The target is PTS ascorbate transporter subunit IIB from Agrococcus.

Target sequence: MRIVTVCGAGVGTSAILATTVRRALARLDVEAEVAASSTDDVARDAADAQLVLTTPEWFTRVRAEAGTAHVAVVDRIMDLEAVTSVLEREL

Starting minibinder sequence: SNEMKEKRKDEVYEAFKDVGQKELLSIVESAKDEVFDEVEGSDDDEDEIFFKILVRAHEKLMALKAAKAAQ

Predicted structure:
């Protein structure tokens, strides 16, 4: 299982979302690889991913480039509860 | 230690839980710029730099709250 996070042109804030995902996975006791990406790199980085998490601002761009991955949205990148809920639904 | 870092991350997440996304991104971007200036040329790895960014963002949020409380 591979999950990619994208919430900006750079990887900095995507890395924060990736950390939130890792914390949510730990709460759920689920094993998955998590990688932070960017809007410029998502087509490459998500080619082998099952799930891409993003934010509303970037959703349309990410959806267009994520290939076969399912794309889900969270409103705030440090919202552990929201990310946990998305993972429960999508995994 | 890793236990201390995880406890600090918990504090950061609790502090930001009610902060809107736009304000959060602004604070994090400022924290990132400050940390990158401080670590230029250092031996810190990516995980350590990332942790410093989270800590700096938390400090900046607390400073903003303190300044508002002093009005």
């Amino acid at each position: 299982m591979r999950i990619v996070t994208v919430c900006g042109a750079g990887v900095g804030t995507s890395a924060i979302l990736a950390t939130t995902v890792r914390r949510a996975l730990a709460r759920l006791d689920v094993e998955a690889e998590v990688a932070a990406s960017s809007t410029d790199d998502v087509a490459r980085d998500a080619a082998d991913a099952q799930l891409v998490l993003t934010t509303p601002e970037w959703f349309t761009r990410v959806r267009a480039e994520a290939g076969t991955a399912h794309v889900a949205v969270v409103d705030r990148i440090m919202d552990l509860e929201a990310v946990t809920s998305v993972l429960e639904r999508e995994l | 230690s890793n236990e201390m870092k995880e406890k600090r991350k918990d504090e950061v997440y609790e502090a930001f839980k009610d902060v809107g996304q736009k304000e959060l991104l602004s604070i994090v971007e400022s924290a990132k710029d400050e940390v990158f200036d401080e670590v230029e040329g250092s031996d810190d790895d990516e995980d350590e730099i990332f942790f410093k960014i989270l800590v700096r963002a938390h400090e900046k949020l607390m400073a903003l709250k303190a300044a508002k409380a002093a009005q």

All structures and binding effects described here are computed predictions, not measurements.

## Step 1: L54E

Could L54E, in binder helix 3, give a tighter hold on the target? No, the predicted hold is far looser, so the starting design remains the baseline, the best design so far. Leucine rests against target I16, whereas the glutamate variant cannot be placed reliably. A charge probably suits this nonpolar contact poorly.

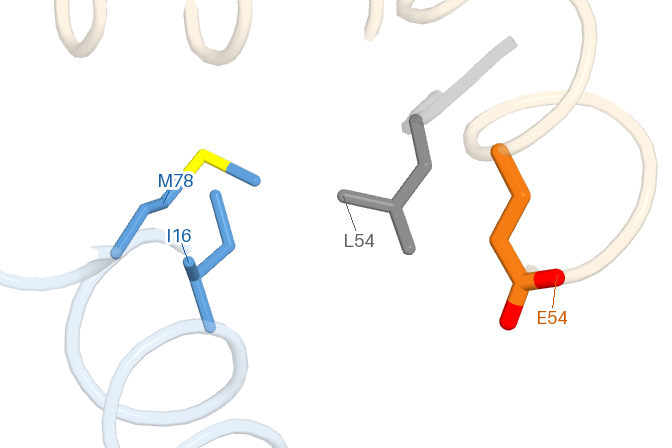
L54E overlaid on the earlier pose, with the old side chain gray, the new one orange and target I16 and M78 blue. Each close-up shows one of several predicted models, with close polar atoms joined by dashes; the discussion ignores those that don't recur across predictions.

## Step 2: L25M

How does L25M, in helix 2, affect binding? Favourably: predicted binding improves, and the mutation joins the baseline. Leucine touches target T13, while the longer, more flexible methionine also reaches target I77, which may explain the gain. Binder K9, K32 and I53 pick up target R23, G12 and I16 respectively, though binder F50 loses target I16 and T19.

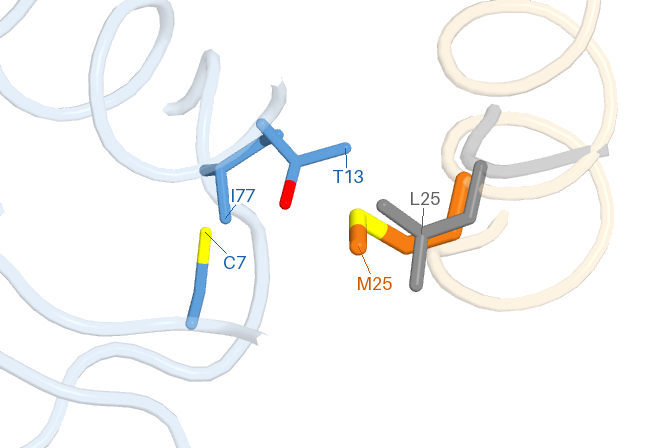
L25M with target C7, T13 and I77.

## Step 3: K9I

Does K9I, in helix 1, mean a stronger binder, a weaker one or no change? Essentially no change is predicted, and the baseline stands. Both side chains lie against target R23, suggesting that this contact needs no positive charge. Gains and losses elsewhere may cancel out.

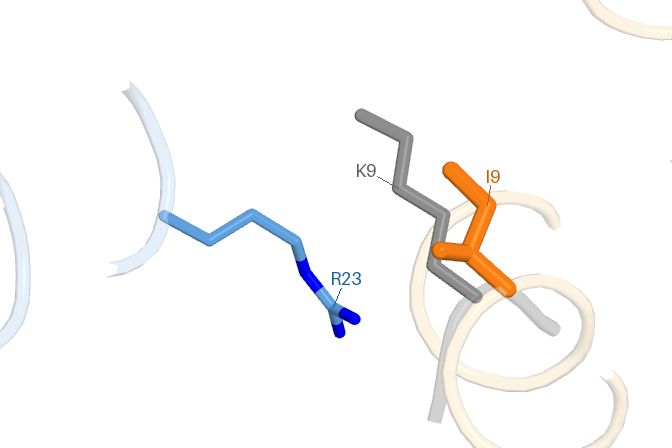
K9I with target R23.

## Step 4: V19I

If the binder carried V19I, would binding get stronger? No, it is expected to stay about the same, so valine stays. Either residue in this binder loop hydrogen-bonds to target R76 through its backbone, which probably makes the extra carbon unimportant.

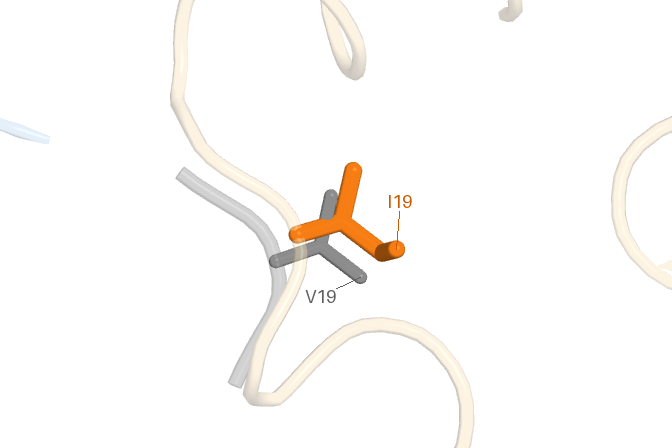
V19I, with no target residue near enough to draw.

## Step 5: Q21E, M25L and K32L

Are Q21E, M25L and K32L together predicted to strengthen or weaken binding? To weaken it greatly, and none is kept. In baseline helix 2, Q21 touches target D75 and R76 and hydrogen-bonds to the backbone of target I77. Binder M25 meets target T13 and I77, and binder K32 meets target G12. The variant has no dependable placement. Glutamate may repel target D75, but the mutations' effects cannot be separated.

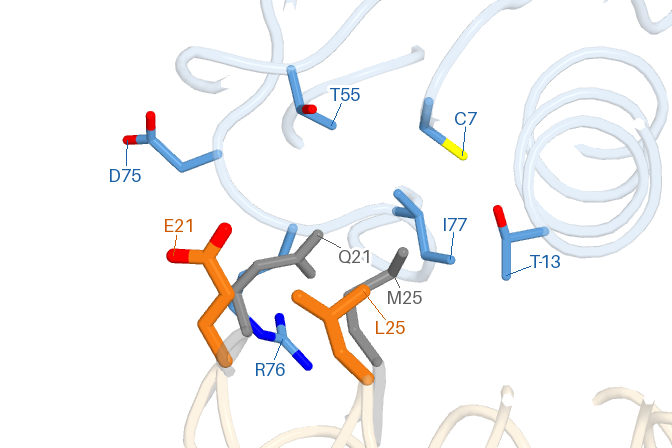
Q21E and M25L overlaid on the earlier pose, with target C7, T13, D75, R76 and I77.

## Step 6: F16W, V19L and I53K

Do F16W, V19L and I53K make the association less stable? Yes, far less stable in the prediction, so the baseline stands. Binder F16 and V19 normally make backbone hydrogen bonds to target R76, while binder F16 and I53 touch target M78 and I16 respectively. How the variant sits is uncertain. A bulkier ring in helix 1 or a charge in helix 3 could disturb these nonpolar contacts.

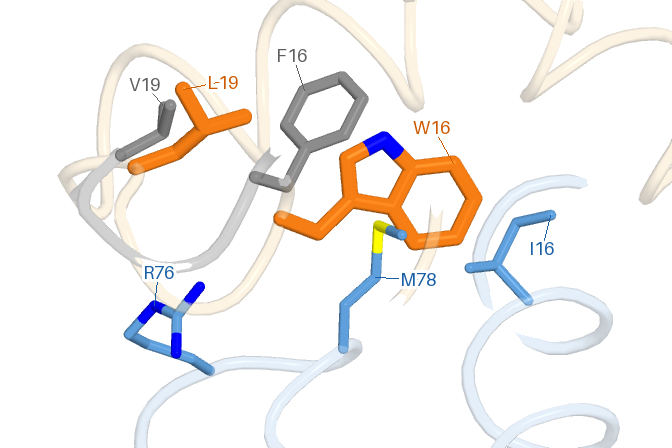
F16W and V19L overlaid on the earlier pose, with target I16, R76 and M78.

## Step 7: M25N

Could M25N tighten the binder's hold? No, the modelled hold is looser, and methionine stays. Where methionine meets target T13 and I77, asparagine only grazes T13. It is probably too short and polar for this patch. Binder K32 and I53 also lose their contacts with target G12 and I16.

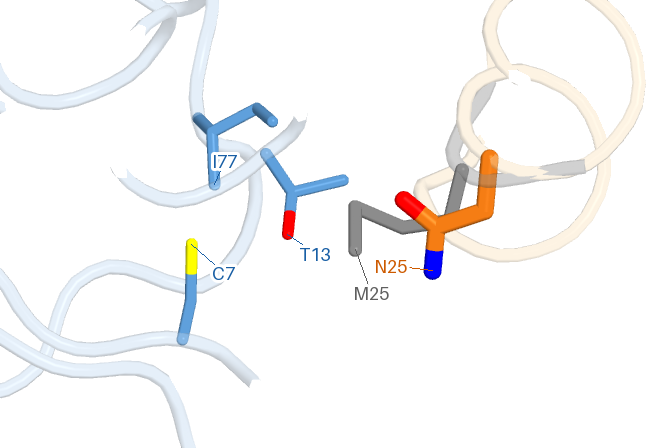
M25N with target C7, T13 and I77.

## Step 8: Q21R

What is the effect of Q21R on binding? Very unfavourable: predicted binding suffers greatly, and glutamine stays. Glutamine fits against target D75 and R76 and bonds to the target backbone at I77, but no convincing arrangement emerges with arginine. Its length, or its positive charge beside target R76, may be responsible.

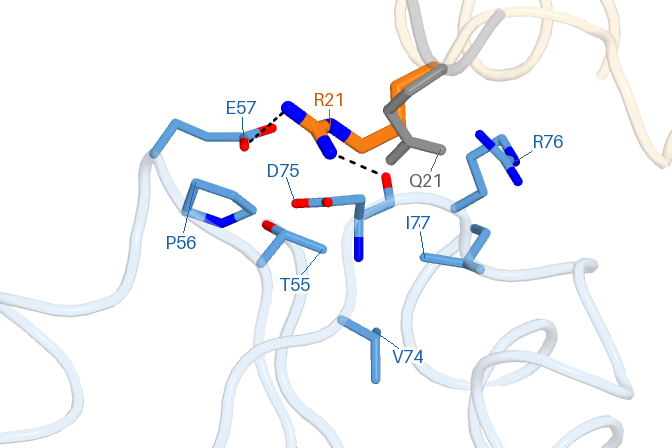
Q21R with target residues including D75, R76 and I77.

## Step 9: K17Q

Where does K17Q belong: stronger binder, weaker binder or no change? It is a predicted weaker binder and is dropped. At this helix 1 position, both side chains merely brush target R76, so local contacts do not explain the result. Elsewhere, binder K9 loses target R23 and binder I53 loses target I16.

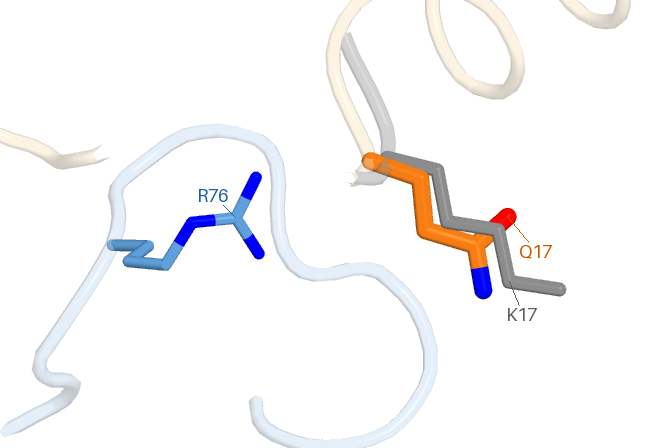
K17Q with target R76.

## Step 10: K9I, K32A and K68R

With K9I, K32A and K68R, would binding get stronger? Yes, computed binding strengthens, and all three enter the baseline. Binder positions 9 and 32 still touch target R23 and G12 respectively, while position 68, in helix 3, has no consistent contact either way. Binder M25 now also reaches target C7. Alanine might allow a closer approach, but no single mutation can be credited, and K9I alone is neutral in step 3.

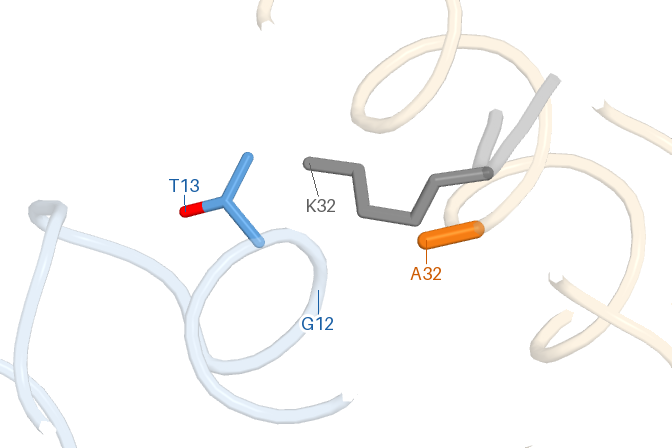
K32A with target G12 and T13.

## Step 11: E6D

Is E6D, in helix 1, predicted to strengthen or weaken binding? To weaken it sharply, so glutamate stays. Its salt bridge to target R23 disappears, aspartate finds no lasting partner, and the binder sits differently. Aspartate keeps the charge but is one carbon shorter, suggesting that reach matters.

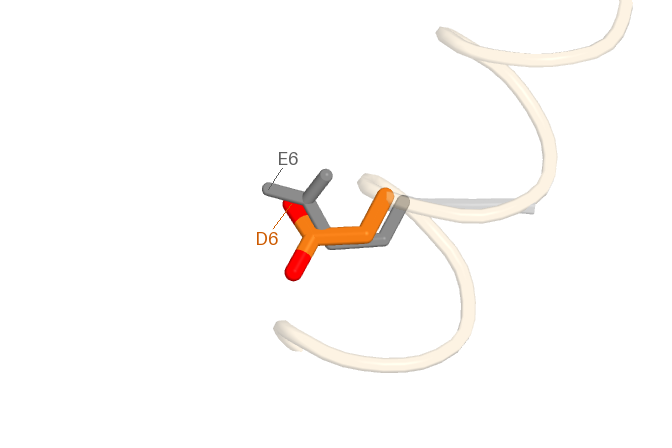
E6D, with the old binder overlaid on the new pose and no target residue nearby.

## Step 12: Y13I

Does Y13I, in helix 1, destabilise the association? Yes, predicted stability falls, and tyrosine stays. Tyrosine hydrogen-bonds to the side chain and backbone of target T20 and nestles against target T20, R23 and M78. Isoleucine instead meets target V11 in a different pose. Without the ring and hydroxyl, it probably cannot do tyrosine's double job.

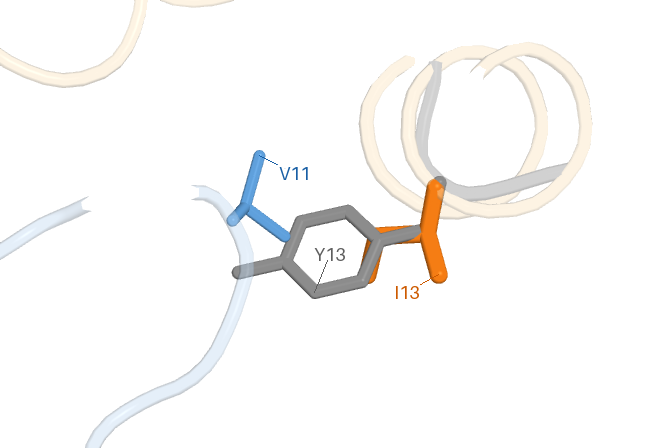
Y13I with target V11, the old binder overlaid on the new pose.

## Step 13: V19T

Could V19T give a tighter hold? No, the predicted hold stays similar, and valine is retained. Threonine is similar in shape but polar. The pose changes and the loop's backbone hydrogen bond to target R76 goes, so the contacts do not explain the unchanged outcome.

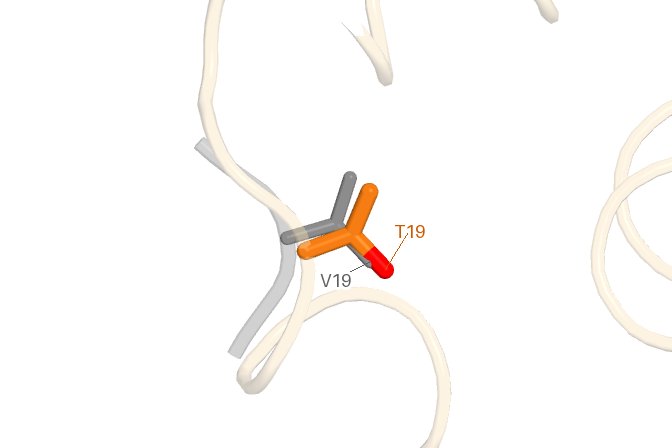
V19T, with the old binder overlaid on the new pose and no target residue nearby.

## Step 14: L54E

How does L54E affect binding on the present baseline? Neutrally: predicted binding is about unaltered, and leucine stays. The contact with target I16 is lost, and glutamate has no regular partner in the new pose. That rearrangement may accommodate the charge. The contrast with step 1 shows that a mutation's effect can depend on the rest of the sequence.

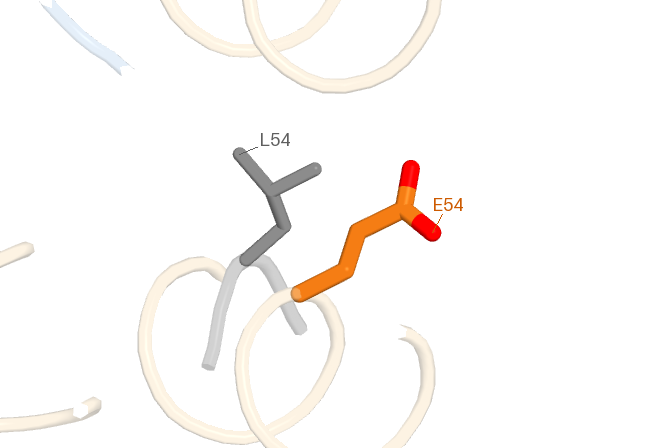
L54E, with the old binder overlaid on the new pose and no target residue nearby.

## Step 15: K22D

Does K22D, in helix 2, give a stronger binder, a weaker one or no change? A much stronger binder is predicted, and it becomes the baseline. Neither residue consistently touches the target, so contacts do not explain the gain. Reversing the charge might favour the start of the helix or improve longer-range electrostatics.

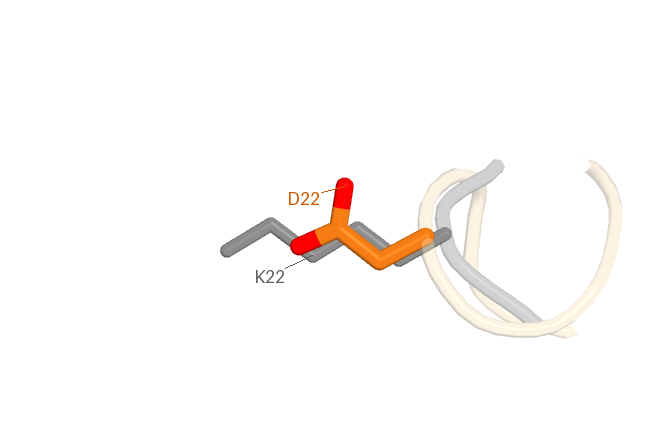
K22D, with no target residue near enough to draw.

## Step 16: A32V

If the binder carried A32V, would binding strengthen? No, it is expected to weaken instead, so alanine stays. Both residues touch target G12, but binder M25, V28 and E29 lose contacts with target C7, I16 and T13 respectively. Valine branches close to the backbone and may push helix 2 away.

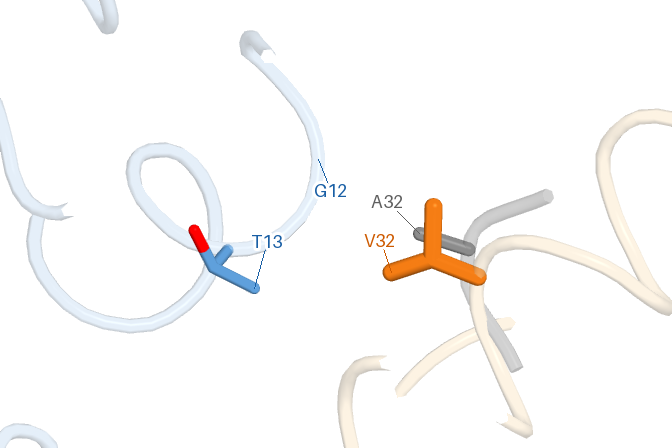
A32V with target G12 and T13.

## Step 17: Y13M, V19A and F36M

Are Y13M, V19A and F36M predicted to strengthen or weaken binding? To weaken it greatly, and none is kept. The pose changes: binder position 13 loses target T20, R23 and M78, and position 19 loses its backbone bond to target R76. Binder position 36, in helix 2, moves from target G12 to target T19, R23 and M78. Losing tyrosine plausibly contributes, as in step 12, though its share is not isolated.

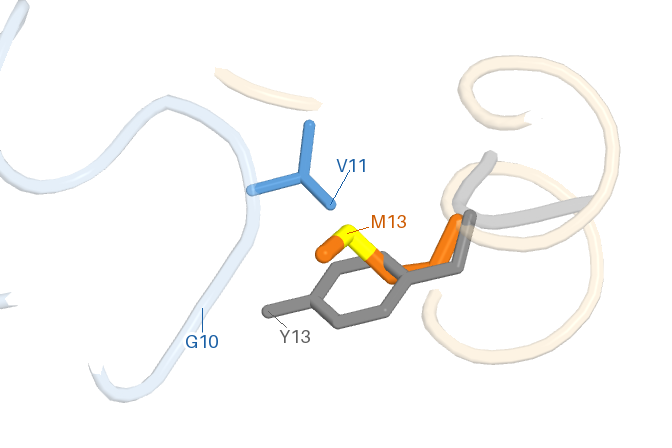
Y13M with target G10 and V11, the old binder overlaid on the new pose.

## What the predictions favour

The best design comes from step 15. It carries K9I, K22D, L25M, K32A and K68R and is predicted to bind far better than the start, with a confidently modelled interface.

Final sequence: SNEMKEKRIDEVYEAFKDVGQDELMSIVESAADEVFDEVEGSDDDEDEIFFKILVRAHEKLMALKAARAAQ

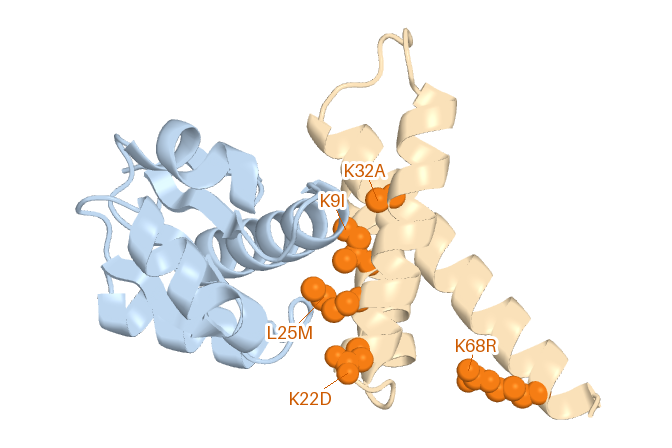
The final complex, with the target pale blue, the binder pale orange and side chains that differ from the start as orange spheres.

In binder helix 1, the predictions favour acidic E6 and D10 pairing with target R23, and a tyrosine at position 13 that combines ring packing with hydrogen bonds to target T20. The backbones of binder F16 and V19 engage target R76.

In helix 2, they favour neutral glutamine at position 21 beside target D75 and R76, flexible methionine at 25 against target C7, T13 and I77, and alanine over valine at 32 facing target G12. Aspartate at binder position 22 and lysine at 17 are preferred despite little direct contact. In helix 3, nonpolar F50, I53 and L54 cover the patch around target A15 and I16, while binder E46 pairs with target R22.

The predictions argue against shortening binder E6, removing the ring and hydroxyl of binder Y13, or placing arginine at position 21, a short polar residue at 25 or valine at 32. Charges facing target I16 look risky, although their cost depends on the surrounding design.